# Editing a nanobody against a META domain protein

The nanobody in this example covers a surface made mostly of β-strands on a META domain-containing protein from Bacteroidota. The patch mixes acidic glutamates with phenylalanines and small residues such as glycine, serine and threonine.

Target sequence: MKNNMLRNFALMLAVALAFSSCASTKVAKDPHAPYLGEWDYQVLELPVDIDGTFVISKEEGVLKATMVNPMGDIPLEEITIVENVLKSEFEVEGNFIELEGTFDGNVYSGFLFVQGGEFEMKMTKKE

Starting nanobody: DVQLQASGGGSVQAGGSLRLSCVASQNVSSFKSTGWYRQVPGSQRERVALISKDRAYYAGSVEGRFTISRDNAKNSIYLQMNNLKPEDSAVYYCRAKLSDTYWGQGTQVTVSS

The predicted pose of the binder on its target:
């Protein structure tokens, strides 16, 4: 009984180790993956509607974004996304801008805050 | 035309608390957004907190210390300010946005060391 139990235990250990060795270690999915990629954005109630593409990427563990529109690219540089809340602060031609909003699946709603005002911003993820 | 009446300012020592109130002349639930701004002499008016679509937005310098709220039955917007710092000293203005933007008269907050 002891020798059979030790042999069976050793065989189960060898099989478990072989499975562990043969099965590639899977890296947990990036919790930011749902946000990465291209989003169609729209800023509402401006005198000129500025529509474009909001590009979210991750480089060396840092989330980054760029607003791409017909007038050019605006790099937001580093952004944060915590519990579906996006936050960023950036400057365009001397104007300080704060961006904050919430993701709900493939839809985003929030604000651009500027000196003395705010504009609603909406995004939808590109397929 | 929207009328906004702000109150609740005063003097307090650092670490203290104050609660600002803003009473509107019409339903606060009808506003696209409402909130609080502040201004220090010689500086531009800055956002402190804003409510839109039942979500609150805070300036980074006050997040975790200030809480904005709305009471639709009283047509009032409140700012609870905790753990106040001398840097919070300013004139505080309530603001409402409908089709136009409306401001209350300011209420002074002074925080001493």

All structures and outcomes here are computed predictions, untested by experiment. Numbering runs sequentially along each chain and follows no antibody scheme.

At the start, the binder's CDR2 residues L50, S52 and Y57 rest against target F111. Binder K32, R47, K53, R55, R95 and K97 form salt bridges with the surrounding glutamates. Each design is made from the best one so far, called the parent, and its edits carry forward only if it improves on that parent.

## Design 1

With K53Y, R55K and Y57V, all in CDR2, the predicted association with the target deteriorates sharply. In the parent, K53 pairs with target E120, R55 with E100, and Y57 lies against E100, F111 and F113. The variant cannot be placed reliably, but losing both a charge and the ring at position 57 plausibly contributes.

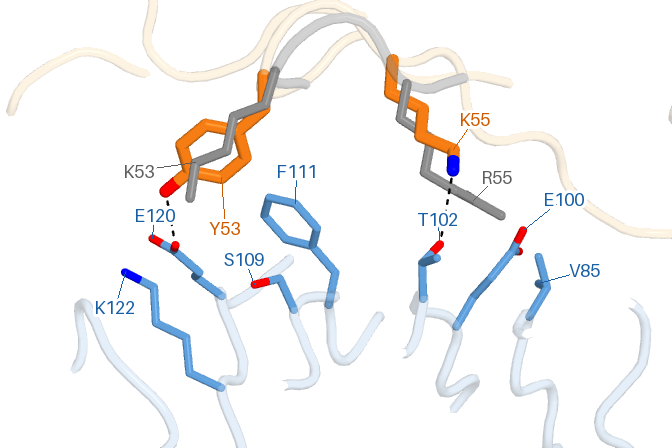
K53Y and R55K near target E100, T102 and E120, with old side chains gray, new ones orange and target residues blue. In every panel, a dashed line is a polar contact in that particular model; the description keeps to bonds found in a majority of the models.

## Design 2

Relative to the parent, L50K, K53L and Y57Q weaken the modelled association. No dependable pose emerges. Binder L50 and Y57 normally cover target F111, whose nonpolar ring probably suits lysine and glutamine less well, and leucine cannot keep K53's salt bridge.

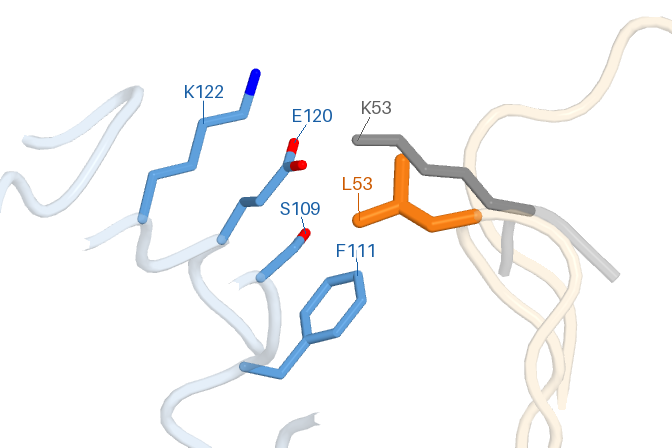
K53L, laid onto the parent's pose, near target F111, E120 and K122.

## Design 3

Predicted binding with S33T, Y58E and R95Y improves greatly. In CDR1, serine only grazes target E118, whereas threonine hydrogen-bonds to it and, with its extra methyl group, also meets F111. In CDR3, Y95 replaces a salt bridge to target E118 with a hydrogen bond and packing. Binder position 58 stays marginal, while R45 and K97 gain backbone-mediated hydrogen bonds to target Q115 and E118. A closer fit around E118 may explain the gain. This design becomes the parent.

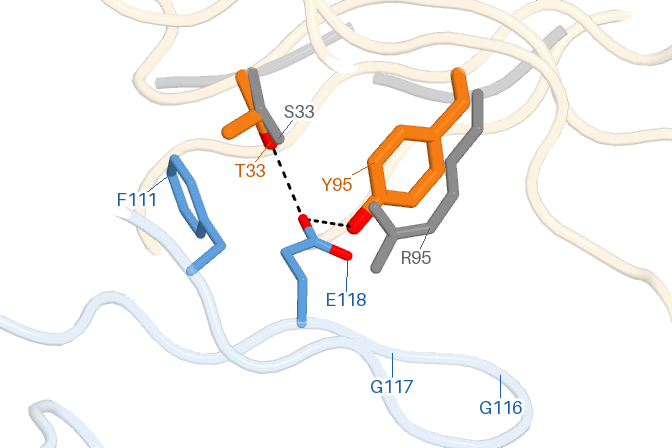
R95Y and S33T beside target F111 and E118.

## Design 4

The modelled grip of the K32R, T33L, S52M variant loosens greatly. Its pose is uncertain. Binder T33 and S52 both sit against target F111 in the parent, so enlarging them together may crowd that ring.

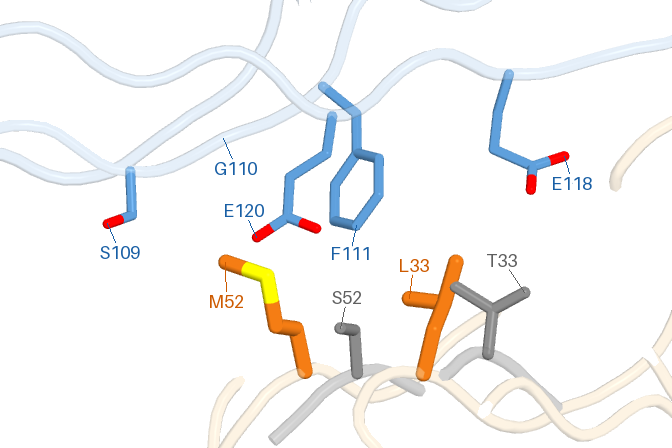
S52M and T33L around target F111, E118 and E120.

## Design 5

For this binder, A56Y, Y57R and K97R are predicted to hinder binding severely. With no reliable pose, the parent offers the only clues. The edits remove the ring covering target F111 and F113, add bulk next to it, and replace the CDR3 lysine that links target E45 and the E118 backbone.

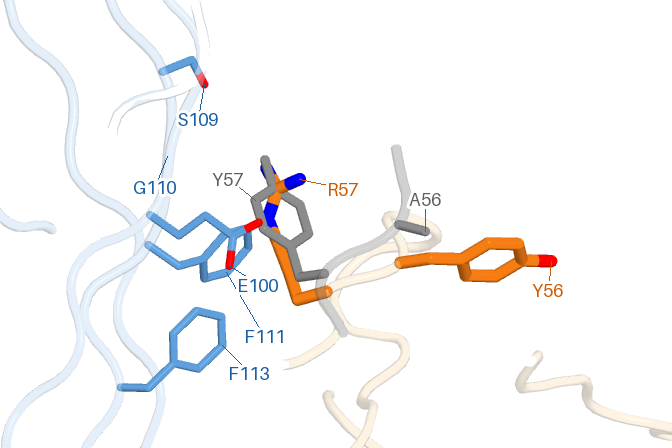
Y57R and A56Y near target E100, F111 and F113.

## Design 6

With K32R, S52M and K53Y, the computed association deteriorates. Binder M52 extends to target F113 and E118, and Y53 trades a salt bridge to E120 for a hydrogen bond and packing. However, binder T33 loses its contacts, and positions 32 and 97 both lose their salt bridges to target E45, with K97 pairing with E118 instead. The added CDR2 bulk seems to cost more elsewhere than it gains locally.

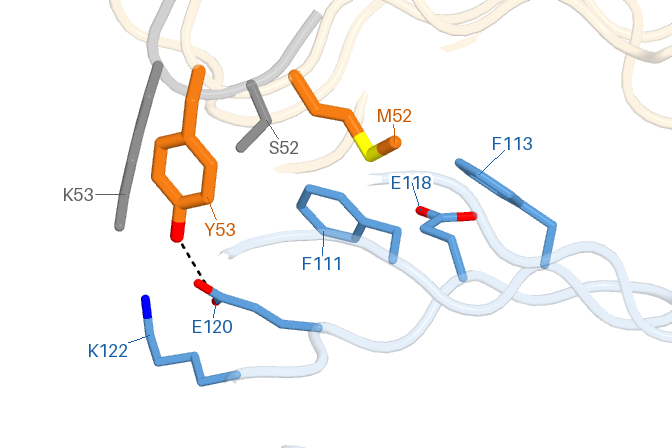
S52M and K53Y beside target F111, F113 and E120.

## Design 7

Relative to the parent, S52I, R55A and Y95F greatly weaken the predicted association. Binder I52 reaches both target F111 and F113, but A55 loses the hydrogen bond to T102, and F95, lacking a hydroxyl, lets go of E118. The pose shifts, and binder Y37 and L50 also leave E118. The extra hydrophobic contact apparently cannot offset these losses.

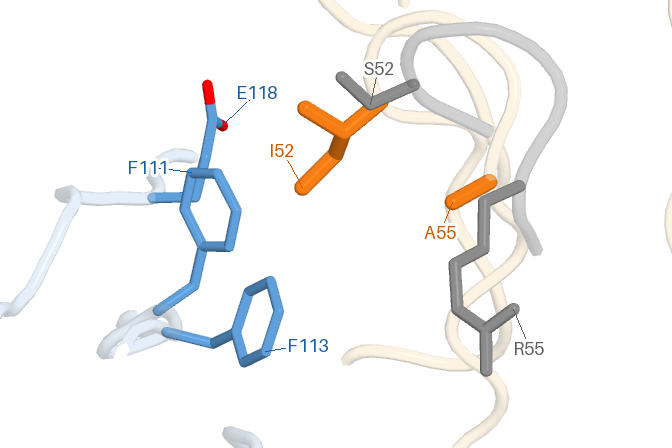
S52I and R55A with target F111, F113 and E118, the parent laid onto the new pose.

## Design 8

Modelled binding with R55H, Y57F and Y95R worsens greatly. The edits alter the side chains facing target T102, the phenylalanine pair and E118 all at once. No trustworthy pose results, so the contacts cannot say which matters most.

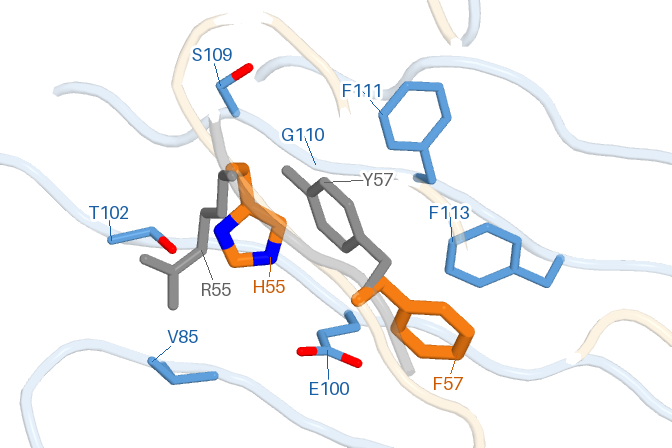
R55H and Y57F, laid onto the parent's pose, near target E100, T102 and F111.

## Design 9

The predicted grip of the K32R, R55D, Y57F variant loosens sharply. Its placement is unresolved, but aspartate at binder position 55 would bring a negative charge near target E100, making repulsion a reasonable suspect.

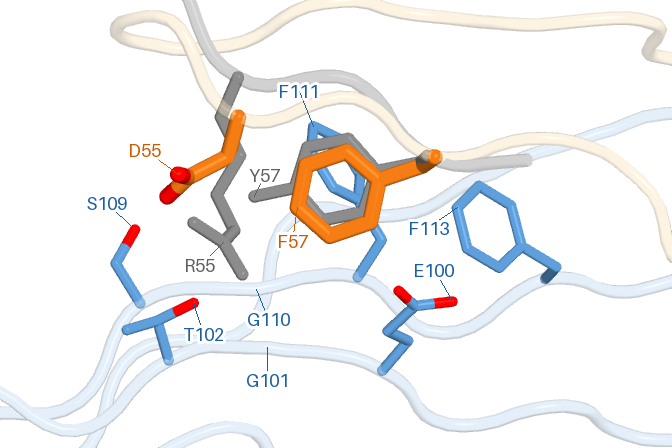
Y57F and R55D near target E100, T102 and F111.

## Design 10

For this binder, Y57F, Y95R and T101V are expected to hinder binding severely. Binder F57 keeps the tyrosine's packing partners, and position 101 in CDR3 makes no lasting contact before or after. The clearest change is that R95 returns to a salt bridge with target E118. Together with design 3, this suggests that tyrosine's packing and hydrogen bond serve better than charge pairing here, although neither design isolates the edit.

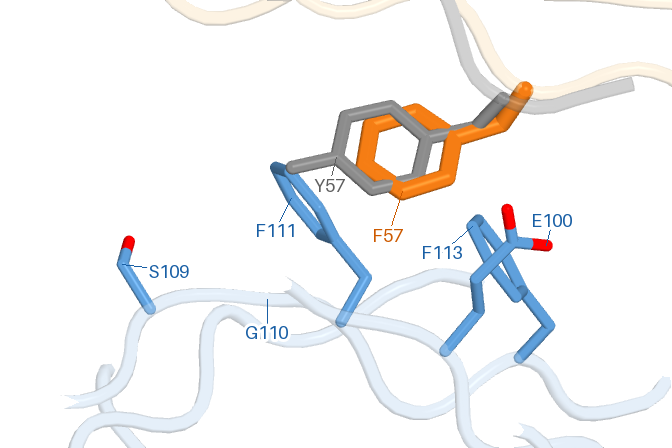
Y57F against target E100, F111 and F113.

## Design 11

With K32R, R55H and Y57F, the modelled association deteriorates. Binder H55 keeps the hydrogen bond to target T102 and lies over G101, S109, G110 and F111, while R32 pairs with both E45 and E120. Yet the pose shifts, and binder T33 and Y37 lose their hydrogen bonds to target E118. These mixed changes do not clearly explain the decline.

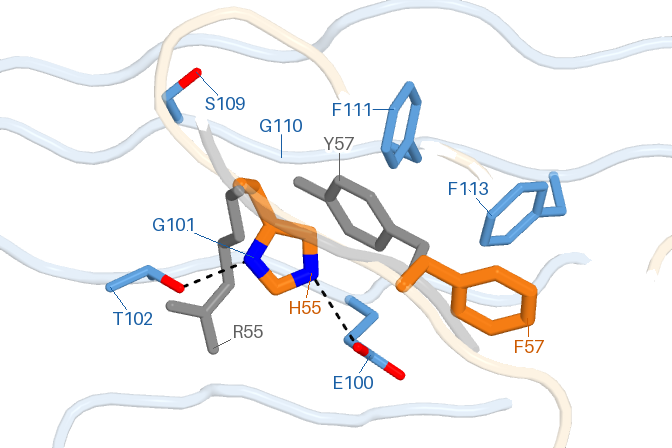
R55H and Y57F near target T102, G110 and F111, the parent laid onto the new pose.

## Design 12

Relative to the parent, R55N, Y57E and Y95L greatly weaken the computed association. The variant finds no convincing pose. Glutamate at binder position 57 would replace an aromatic contact with a like charge beside target E100, and the L95 side chain cannot hydrogen-bond to target E118.

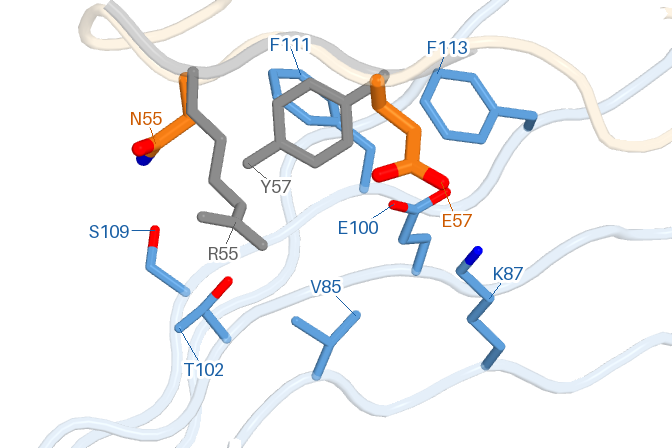
Y57E and R55N, laid onto the parent's pose, near target E100, F111 and F113.

## Design 13

Predicted binding with K32R, E58Y and T101V holds about level. Binder R32 keeps the salt bridge to target E45 and adds packing, while Y58 and V101 make no persistent contact. A conserved charge and two peripheral edits appear to be tolerated, and the parent stays.

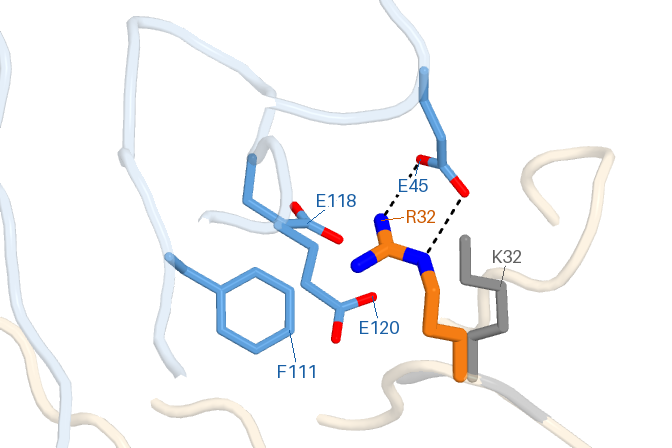
K32R with target E45, E118 and E120.

## Design 14

The computed grip of the T33L, S52V, K53F variant loosens greatly. No pose is reliable, but these nonpolar side chains cannot keep the hydrogen bond to target E118 or the salt bridge to E120. As in design 4, they may also crowd F111.

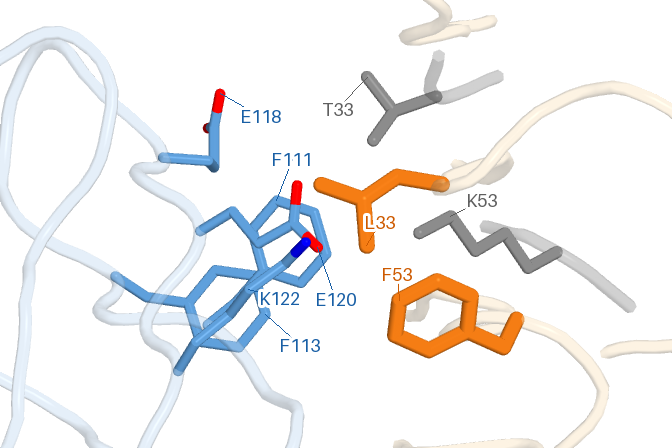
K53F and T33L near target F111, E118 and E120.

## Design 15

For this binder, K32R, I51T and R55Y are predicted to help binding. Where binder R55 hydrogen-bonds to target T102, Y55 hydrogen-bonds to E100 and spreads across E100, G101, T102, G110 and F111. Glycines leave the strand backbone exposed, which probably suits a flat ring.

Binder T51 only brushes target F111, and R32 touches E45 without a salt bridge. Binder S52 gains a hydrogen bond to target E120, while T33 and Y37 lose theirs to E118. Y55 is the likeliest source of the gain, though it is not tested alone. This design becomes the parent.

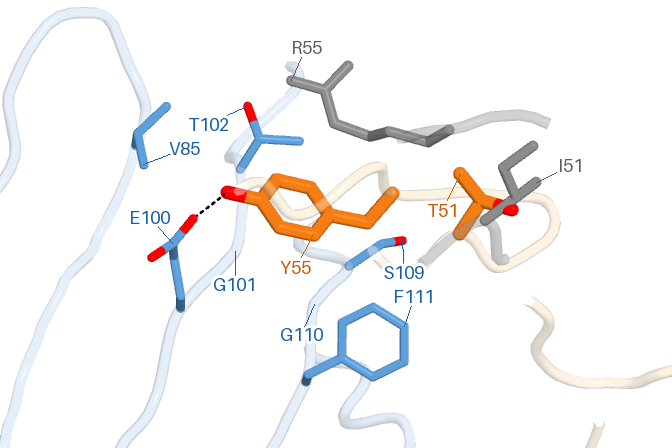
R55Y and I51T near target E100, G101, G110 and F111, the previous parent laid onto the new pose.

## Design 16

With D54W, Y95N and K97D, the predicted association deteriorates sharply. In the parent, D54 pairs with target K122, Y95 holds E118, and K97 bridges E45 and E118. The new pose is uncertain, but the edits remove those charge pairs and the tyrosine ring, and an aspartate between two glutamates is likely to be repelled.

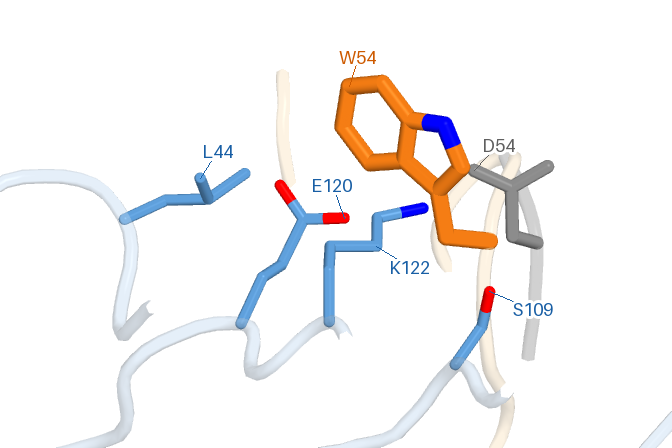
D54W, laid onto the parent's pose, near target E120 and K122.

## Design 17

Relative to the parent, L50K, T51V and Y55V greatly weaken the modelled association. Again no firm pose emerges. Valine has neither the broad face nor the hydroxyl of binder Y55, and K50 would put a charge against target F111, as in design 2.

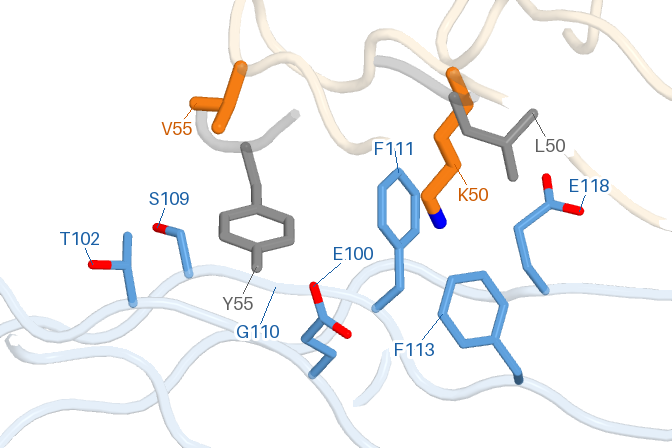
Y55V and L50K, laid onto the parent's pose, near target E100, F111 and E118.

## What the target wants from a binder

The best overall is design 15, which carries K32R, S33T, I51T, R55Y, Y58E and R95Y. Its predicted binding is far better than that of the starting nanobody, and its interface is modelled with moderate confidence.

Final sequence: DVQLQASGGGSVQAGGSLRLSCVASQNVSSFRTTGWYRQVPGSQRERVALTSKDYAYEAGSVEGRFTISRDNAKNSIYLQMNNLKPEDSAVYYCYAKLSDTYWGQGTQVTVSS

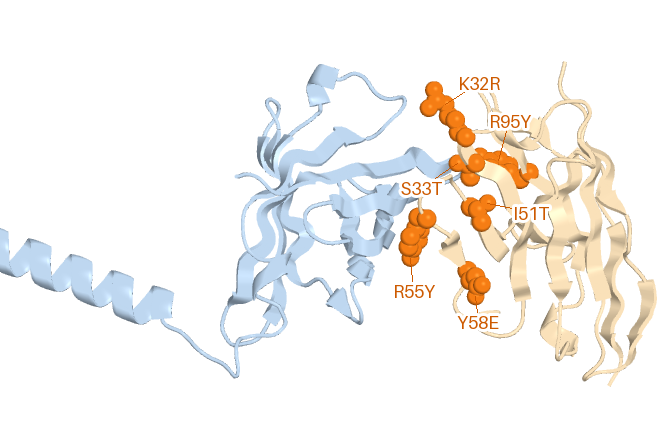
The final complex, with the target pale blue, the binder pale orange and side chains that differ from the start as orange spheres.

Because the edits come in groups, preferences at single positions are inferences. The predictions favor tyrosines at binder positions 55 and 57 to cover the strands around target E100, F111 and F113, supported by a nonpolar L50. They favor another tyrosine at binder position 95, against target E118, and small polar side chains at 33 and 52, beside target F111. Complementary charges complete the interface, with binder K97 between target E45 and E118, and binder D54 opposite target K122. Binder position 32 accepts lysine or arginine.

The predictions disfavor bulk at binder positions 33 and 52, lysine at 50, acids at 55, 57 or 97, and replacement of the interface tyrosines. Although this surface is acidic, it appears to reward rings that both pack and hydrogen-bond more than it rewards positive charge alone.